# Antibody recognition of a GIY-YIG nuclease family protein

A histidine on a β-strand, able both to hydrogen-bond and to offer a flat ring for packing, marks the site studied here on a GIY-YIG nuclease family protein from Bradyrhizobium. Nearby lie the target's last helix and its short Gly-Arg-Gly tail.

Target sequence: MPPYHQRDLQRQSEVPGPLVYLISTDNPEFVKIGFTTRLEGRLKSLQTASHVEPTVHLTIPGTVSLERELHRRFEAARYNREWFRLTEEIKTFIAAEGRG

Starting antibody Fv: VH: EVKLQQSGAELARPGTSVKLSCKASGYTFNNGWMQWIKQRPGQGLEWIGAVNIYIDVTRFSQKFKGKATLTADKSSSTAYMQLSSLSSEDSAVYFCARRDQRIVASNNWGFVYWGQGTSVTVSA VL: DIVMTQSQKFMSTSIGDRVSITCKASQNIGNNLAWYQQKPGQSPKLLIYSATNRHTGVPDRFIGSESGTDFTLTISNMQSEDLADYFCQQASKITSAFGAGTKLELK

Structure prediction before any mutation:
């Protein structure tokens, strides 16, 4: 496998740099709010762990600082660690920040 | 491969309603949003609105509030648009469309996948 | 609502020519602009996203550029298959808008 030049040249849409993501897996009532520098790899890992194709509700440029801010903002909805109940507040945030 | 399959042509009388459908298949990483676009004969494209199939949230162009109602059935991955109080102004081809969610870093992706269009004709 | 203006409804051109189609946003949208090609009886096809990036499979002769709120789609060596309608789109958020379109014709 020629991993080096194919990755760099053909994956123009792959984002170098940090993203904050909001996704669901098997239970659509919950959303994970997390941080990654490589979203595609993170999604494959989540698909493997959950055995379902993840639904990506939102990605936004940002660092762990933004992730922590969102965790604080949505604290009342927290189910565990990085998972939150998909409340009306979070749906409104997704719709306001999303690109559709 | 991603496919958007739209329902068949509609012929309707003024003052009635029609409901159009768009079934999505073949997605790998799905964000749930379905877009709807109107095109009158010989005219440009008008964005109507969008519905998220999974979280049941909608957004509309101001022009189409009250004219269009967007709904979805998650279990069949199908989005619906109902057009109410039809008039000749509603005669058009209506497209559904989606972005390519595999391109996740850009804030400004366009609509990569388009349905074939559904023709609606409103005549007395 | 953001209005996208394509002031040129029709443009006459010849095979091999350099053609520029313009689009102006009513307010600052950054690079959140897409260009589409549509031929009669077909669905639109994405050409350019992020104002300057070609979508997969789009020939190199299609060039997107921007200056402030002015956006340009340039076809550097016009081919017969490029005769179509061209639309710009503001794509910054879920709420979106298209320009009225520009039809590219021979002569």
């Amino acid at each position: 496998m020629p991993p080096y030049h194919q990755r760099d040249l053909q994956r123009q849409s792959e984002v170098p740099g940090p993203l904050v993501y909001l996704i669901s897996t098997d239970n659509p009532e919950f959303v994970k709010i997390g941080f990654t520098t490589r979203l595609e790899g993170r999604l494959k890992s989540l698909q493997t762990a959950s055995h379902v194709e993840p639904t990506v509700h939102l990605t936004i440029p940002g660092t762990v600082s933004l992730e922590r801010e969102l965790h604080r903002r949505f604290e009342a909805a927290r189910y565990n660690r990085e998972w939150f109940r998909l409340t009306e507040e979070i749906k409104t945030f997704i719709a306001a920040e999303g690109r559709g | 491969e991603v496919k958007l399959q739209q329902s068949g042509a509609e012929l309707a009388r003024p003052g009635t309603s029609v409901k159009l459908s768009c079934k999505a298949s073949g997605y790998t990483f799905n964000n749930g949003w379905m877009q709807w676009i109107k095109q009158r004969p010989g005219q440009g494209l008008e964005w109507i609105g969008a519905v998220n199939i999974y979280i049941d949230v909608t957004r509309f162009s101001q022009k189409f509030k009250g004219k269009a109602t967007l709904t979805a059935d998650k279990s069949s991955s199908t989005a619906y648009m109902q057009l109410s109080s039809l008039s000749s102004e509603d005669s058009a081809v209506y497209f559904c469309a989606r972005r390519d969610q595999r391109i996740v870093a850009s804030n400004n992706w366009g609509f990569v996948y388009w349905g074939q269009g559904t023709s609606v004709t409103v005549s007395a | 609502d953001i209005v996208m203006t394509q002031s040129q409804k029709f443009m006459s051109t010849s095979i091999g020519d350099r053609v520029s189609i313009t689009c102006k946003a009513s307010q600052n949208i950054g690079n959140n602009l897409a260009w589409y090609q549509q031929k009669p009886g077909q669905s639109p096809k994405l050409l350019i996203y992020s104002a300057t990036n070609r979508h997969t499979g789009v020939p190199d002769r299609f060039i997107g550029s921007e200056s402030g709120t002015d956006f340009t789609l340039t076809i550097s060596n016009m081919q017969s298959e490029d005769l179509a309608d061209y639309f710009c789109q503001q794509a910054s958020k879920i709420t979106s808008a298209f320009g009225a379109g520009t039809k590219l014709e021979l002569k």

However reasonable they seem, all structures and binding outcomes here are computed, not measured. Numbering runs sequentially along each chain. Antibody residues are labelled heavy or light, and unlabelled residues belong to the target.

Initially, CDR-H1 meets Glu53 and Val56, CDR-H2 covers Thr55, Leu86, Lys91 and Ile94, and CDR-H3 and the light chain hold the tail. Each mutant is compared with the parent sequence, the best design up to that point.

## Heavy Ser106→Tyr

Heavy Ser106→Tyr is predicted to be tolerated. In CDR-H3, the serine grazes Val15, whereas the larger ring rests against Pro61 in a shifted pose. This packing brings no clear advantage, so the mutation is not kept.

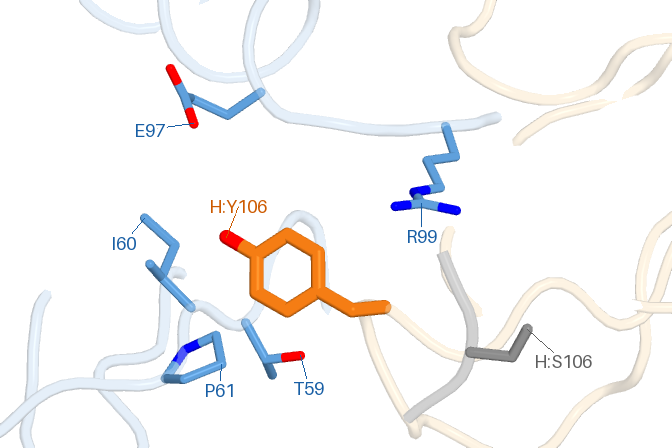
Heavy Ser106→Tyr near Thr59, Ile60 and Pro61, with the old side chain gray, the new one orange and target residues blue. Dashes in these pictures mark polar contacts in a single prediction; the discussion ignores those that don't recur across predictions.

## Heavy Phe29→Asn

Heavy Phe29→Asn matches the parent sequence in silico. The CDR-H1 phenylalanine lies against Leu43 and Pro54 and hydrogen-bonds through its backbone to Glu53, while asparagine merely brushes Glu53. Those contacts appear dispensable, though phenylalanine stays.

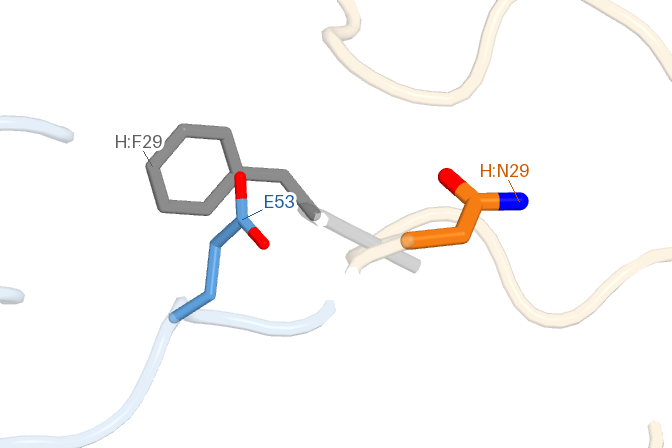
Heavy Phe29→Asn beside Glu53.

## Heavy Asn31→Glu

Heavy Asn31→Glu is predicted to diminish binding sharply. The CDR-H1 asparagine only skims Thr55, Val56, His57 and Gly100, yet the mutant cannot be placed reliably on the target. A longer, charged side chain may fit poorly so near the strand.

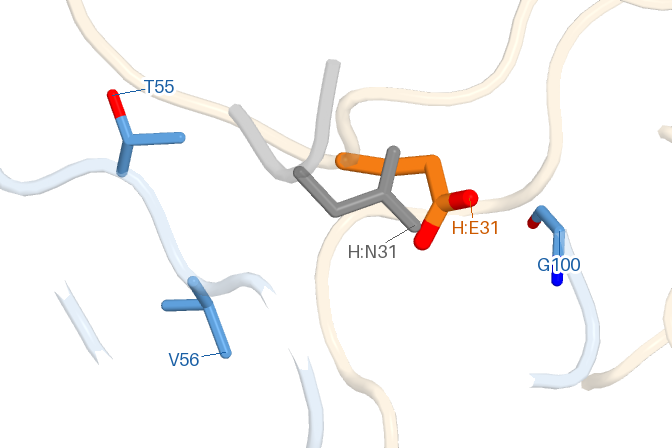
Heavy Asn31→Glu overlaid on the parent pose, near Thr55, Val56 and Gly100.

## Heavy Arg59→Ile

Heavy Arg59→Ile is predicted to boost binding greatly. In CDR-H2, arginine scarcely reaches Ala95, but isoleucine nestles against Ala95, Gly98 and Arg99. A compact hydrocarbon plausibly suits this junction of helix and tail better than a long cation approaching another arginine.

The pose also adjusts. Light Thr95 gains hydrogen bonds to the backbone of Gly98 and Arg99, and heavy Trp33 moves from Gly100 to Ile94, while heavy Thr28 releases Glu53 and heavy Phe29 leaves Leu43. This mutant becomes the parent sequence.

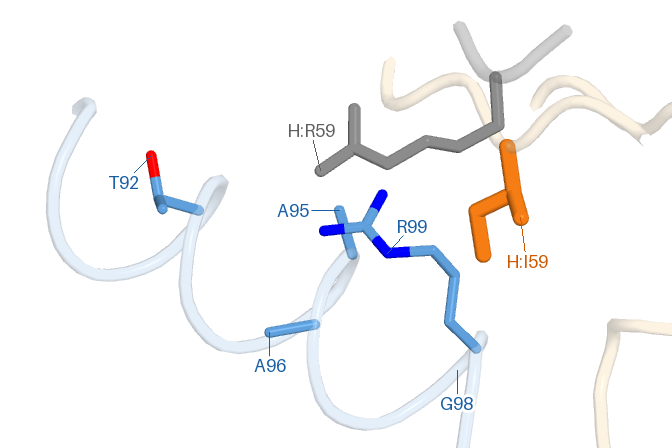
Heavy Arg59→Ile with Ala95, Gly98 and Arg99.

## Light Lys93→Leu

Light Lys93→Leu gives a far poorer predicted binder. The CDR-L3 lysine hydrogen-bonds to the Glu97 backbone and leans on Gly100; with leucine, no dependable pose emerges. Leucine's side chain cannot donate that bond, and losing a positive charge near the target's C-terminus may also matter.

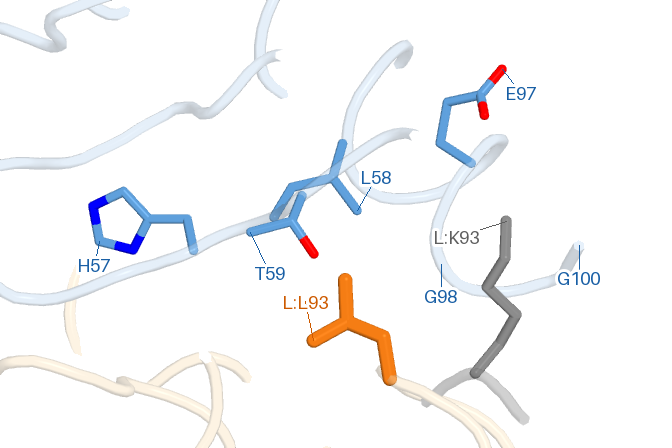
Light Lys93→Leu overlaid on the parent pose, near Glu97, Gly98 and Gly100.

## Light Ile94→Asn

Light Ile94→Asn is predicted to be neutral. This CDR-L3 position loses its packing and backbone hydrogen bond with Gly98, and light Thr95 also lets go of the tail. New contacts from heavy Trp33 and heavy Arg99 to Gly100 may compensate. The parent sequence is unchanged.

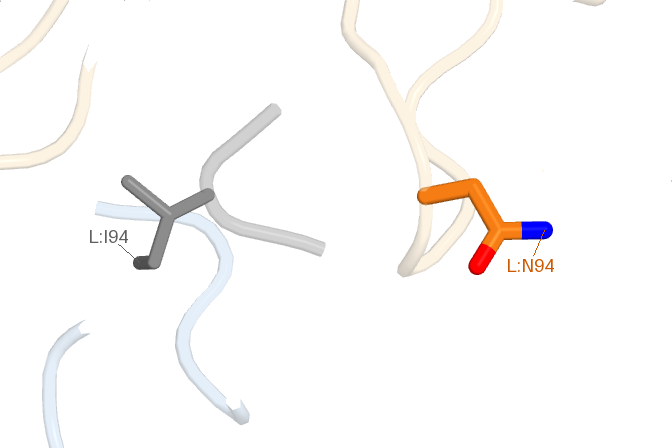
Light Ile94→Asn, with no target residue close enough to show.

## Heavy Asn30→Trp + Tyr54→Leu + Val57→Asn

Heavy Asn30→Trp + Tyr54→Leu + Val57→Asn badly underperforms in silico. In the parent sequence, heavy Asn30 hydrogen-bonds to Glu53 and pairs backbones with Val56, heavy Tyr54 meets Thr55, and heavy Val57 covers Lys91 and Ala95. The mutant's placement is uncertain. Bulk beside the strand or polarity against the helix could be responsible.

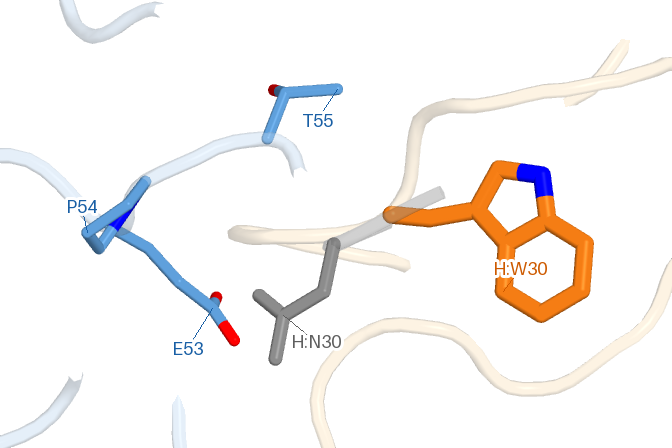
Heavy Asn30→Trp overlaid on the parent pose, near Glu53, Pro54 and Thr55.

## Heavy Asn30→Thr + Ile59→Arg + Ile103→Phe

Heavy Asn30→Thr + Ile59→Arg + Ile103→Phe is predicted to be severely damaging. Threonine forfeits the bonds to Glu53 and Val56, arginine retains only Ala95, and heavy position 103 in CDR-H3 makes no lasting contact either way. Two hydrogen bonds to His57 also disappear. Reversing the earlier gain at heavy position 59 probably contributes.

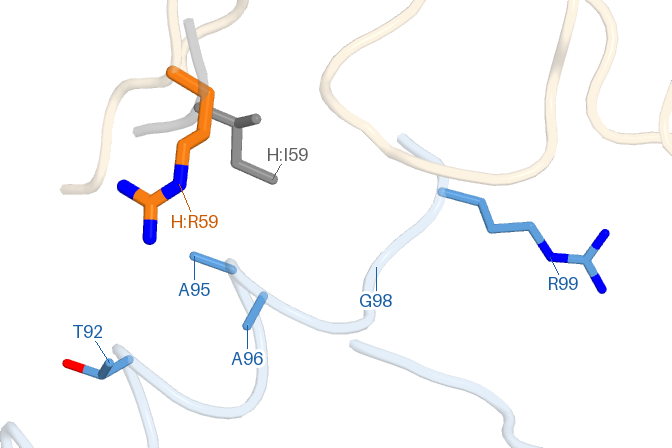
Heavy Ile59→Arg with Ala95, Gly98 and Arg99.

## Heavy Asn30→Asp + Tyr54→Leu + Ser106→Arg

Predicted binding holds steady with heavy Asn30→Asp + Tyr54→Leu + Ser106→Arg. Aspartate loses Glu53 and Val56, but leucine extends the packing from Thr55 to Pro28 and His57, and arginine forms a salt bridge with Glu40. Gains and losses may cancel, and none of these mutations is kept.

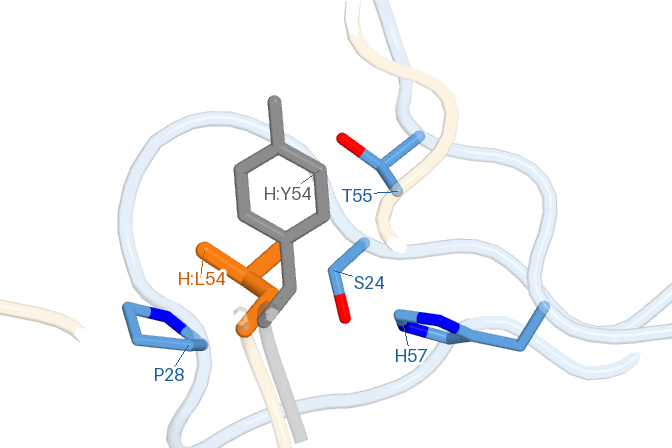
Heavy Tyr54→Leu among Ser24, Pro28, Thr55 and His57.

## Heavy Tyr27→Ser + Thr58→Leu + Tyr113→Phe

Heavy Tyr27→Ser + Thr58→Leu + Tyr113→Phe is predicted to be tolerated, without displacing the parent sequence. Heavy positions 27 and 113 remain free of stable contacts, and leucine, like threonine, just grazes Ala95. Heavy Tyr54 gains contacts with Ser24, Thr25 and Pro28, to no evident net benefit.

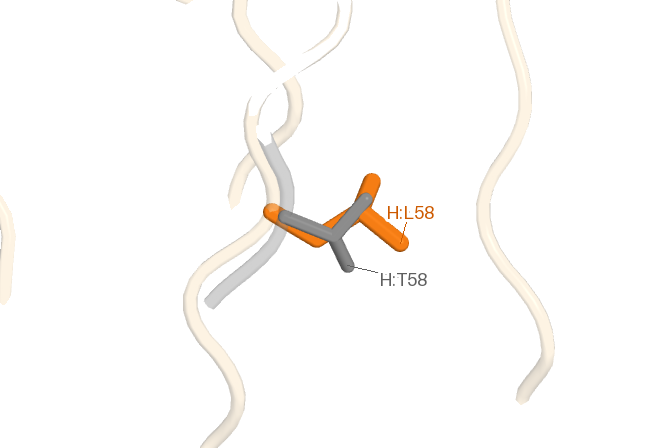
Heavy Thr58→Leu, with no target residue near enough to draw.

## Heavy Trp33→Asn + Ile103→Val + Ser106→Trp

The mutant with heavy Trp33→Asn + Ile103→Val + Ser106→Trp is a much poorer predicted binder. No convincing pose is found. Heavy Trp33 in CDR-H1 bonds to the His57 backbone while covering Ile94, a span asparagine is unlikely to match. The two replaced CDR-H3 residues have little contact to lose, though added bulk there could interfere.

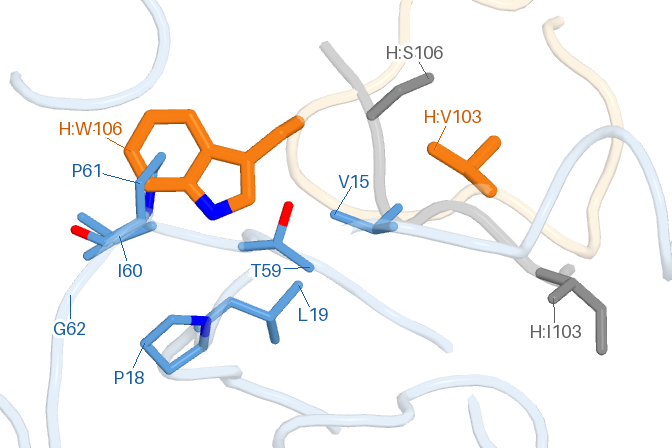
Heavy Ile103→Val + Ser106→Trp overlaid on the parent pose, near Val15, Thr59 and Pro61.

## Heavy Val57→Asp + heavy Ile103→Leu + light Ile94→Lys

Heavy Val57→Asp + heavy Ile103→Leu + light Ile94→Lys is predicted to diminish binding steeply. The parent's heavy Val57 rests on Lys91 and Ala95, light Ile94 holds Gly98, and heavy Ile103 is unengaged. The mutant has no trustworthy placement, perhaps because two nonpolar contact residues become charges that are costly to bury.

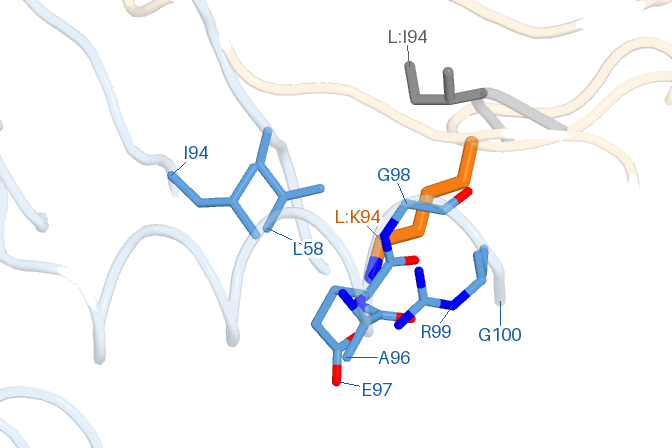
Light Ile94→Lys overlaid on the parent pose, near Glu97, Gly98 and Arg99.

## Heavy Ile55→Val + Arg102→Phe + Ser106→Leu

In silico, heavy Ile55→Val + Arg102→Phe + Ser106→Leu underperforms by a wide margin. Valine in CDR-H2 keeps His57 and Leu86 but loses Ile94 and the backbone hydrogen bond to Lys91. Heavy position 102 stays unengaged, and leucine only skims Thr59. Valine may underfill the space between strand and helix, although its effect is not isolated.

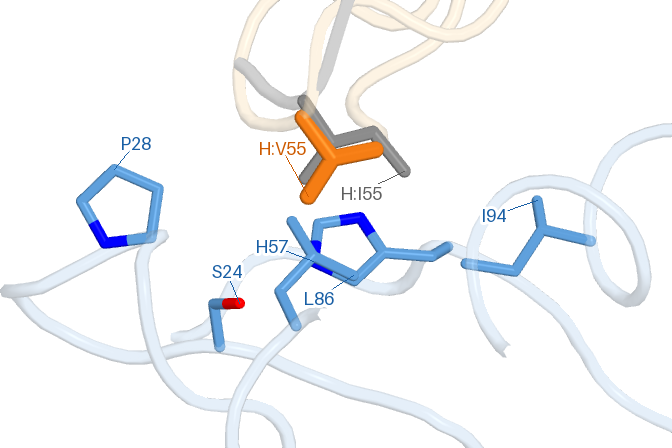
Heavy Ile55→Val among His57, Leu86 and Ile94.

## Heavy Trp33→Gln + Ile55→Met + Thr58→Leu

Heavy Trp33→Gln + Ile55→Met + Thr58→Leu is predicted to be highly damaging. The tryptophan and isoleucine both link His57 to Ile94, and the mutant lacks a credible pose. Their flexible replacements are likelier causes than the peripheral leucine, which is tolerated in another combination.

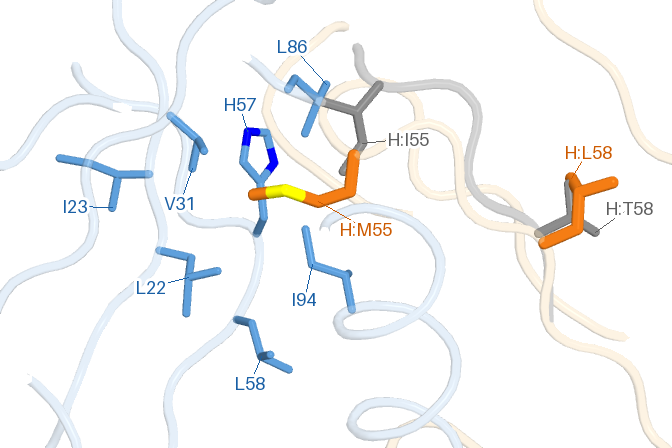
Heavy Ile55→Met + Thr58→Leu overlaid on the parent pose, near His57, Leu86 and Ile94.

## Heavy Tyr27→Gly + Asn52→Gly + Thr58→Ile

Heavy Tyr27→Gly + Asn52→Gly + Thr58→Ile yields a poorer predicted binder. The hydrogen bond from heavy Asn52 in CDR-H2 to His57 vanishes, as do the threonine's slight contact with Ala95 and the pairing of heavy Asn30 with Val56. Heavy position 27 has no firm contact to lose, but two new glycines may loosen the loops.

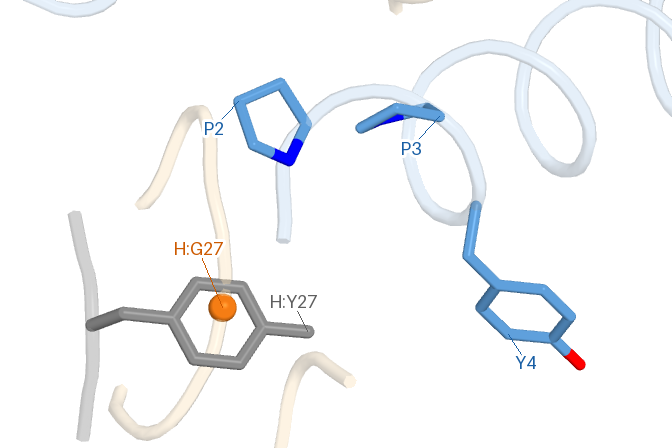
Heavy Tyr27→Gly with Pro2, Pro3 and Tyr4.

## Heavy Asn31→Asp + Ile59→Leu + Arg102→His

Heavy Asn31→Asp + Ile59→Leu + Arg102→His greatly underperforms in silico. Leucine preserves the packing on Ala95, Gly98 and Arg99, aspartate brushes Val56, and histidine is unengaged. Light Thr95 loses its bond to Arg99, but the contacts hardly explain so large a decline. The earlier glutamate mutant suggests that negative charge at heavy position 31 is unfavorable.

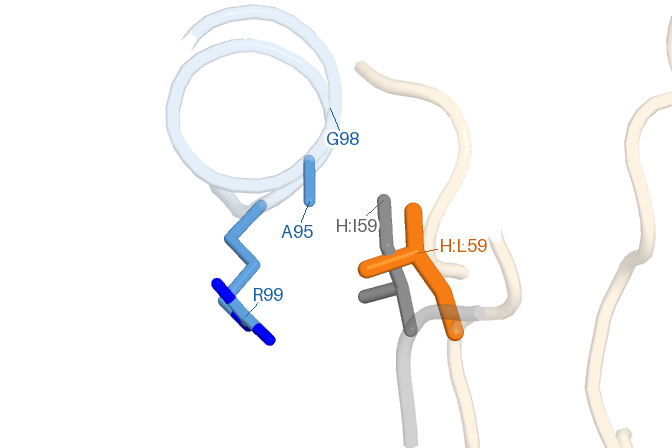
Heavy Ile59→Leu beside Ala95, Gly98 and Arg99.

## Heavy Asn30→Thr

On its own, heavy Asn30→Thr is predicted to diminish binding. Asparagine's hydrogen bonds with Glu53 and Val56 give way to a glancing contact with Thr55. That loss is the likely cost; the tolerated aspartate mutant shares it, but has other mutations that may compensate.

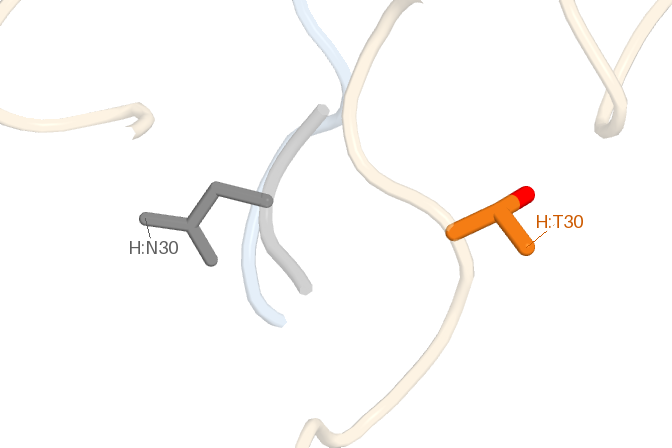
Heavy Asn30→Thr, with no target residue within drawing range.

## Heavy Tyr54→Val + light Ser92→Asp + light Ile94→Asn

Heavy Tyr54→Val + light Ser92→Asp + light Ile94→Asn is predicted to be advantageous. Valine fits against Pro28, Thr55 and His57, where tyrosine meets only Thr55. In CDR-L3, aspartate makes a faint contact with Arg99 that serine lacks, and asparagine keeps the backbone bond to Gly98 without the packing. Heavy Trp33 and heavy Arg99 engage Gly100 as light Thr95 releases the tail.

Broader packing and charge complementarity may both help, but no single mutation can be credited. All three are carried forward.

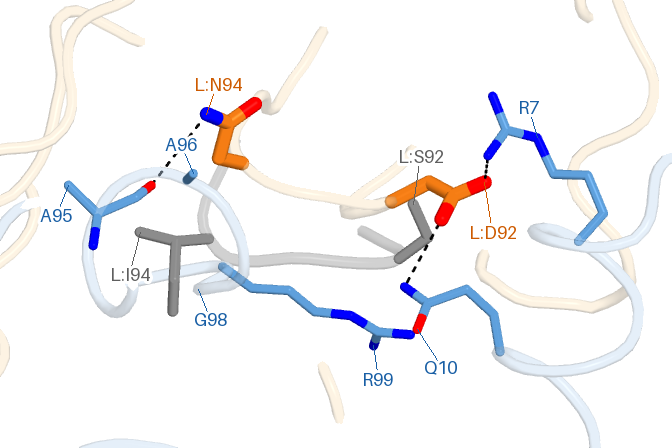
Light Ser92→Asp + Ile94→Asn near Gln10, Gly98 and Arg99.

## What the target asks of a binder

The best design combines heavy Tyr54→Val + Arg59→Ile with light Ser92→Asp + Ile94→Asn. It is a far better predicted binder than the starting antibody, with a confidently modelled interface.

Final sequence: VH: EVKLQQSGAELARPGTSVKLSCKASGYTFNNGWMQWIKQRPGQGLEWIGAVNIVIDVTIFSQKFKGKATLTADKSSSTAYMQLSSLSSEDSAVYFCARRDQRIVASNNWGFVYWGQGTSVTVSA VL: DIVMTQSQKFMSTSIGDRVSITCKASQNIGNNLAWYQQKPGQSPKLLIYSATNRHTGVPDRFIGSESGTDFTLTISNMQSEDLADYFCQQADKNTSAFGAGTKLELK

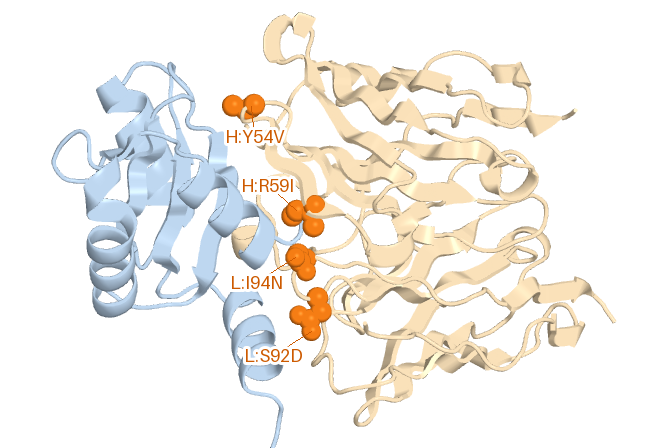
The final complex, with the target pale blue, the antibody pale orange and side chains that differ from the start as orange spheres.

Against the target's last helix, the predictions favor branched hydrophobic side chains, most clearly isoleucine at heavy position 59. Combined mutants also support keeping heavy Ile55, heavy Val57 and the large ring of heavy Trp33. Along the strand, the favored designs retain hydrogen bonds from heavy Asn30 and heavy Asn52, and an aliphatic residue at heavy position 54 can cover Pro28, Thr55 and His57. At the tail, lysine is preferred over leucine at light position 93, while light position 94 accepts isoleucine or asparagine.

The predictions argue against acids at heavy position 31, threonine at heavy position 30 and arginine at heavy position 59. Less certainly, they disfavor polar residues at heavy position 57 and smaller or more flexible replacements for heavy Trp33 and heavy Ile55, the side chains that bridge His57 and Ile94.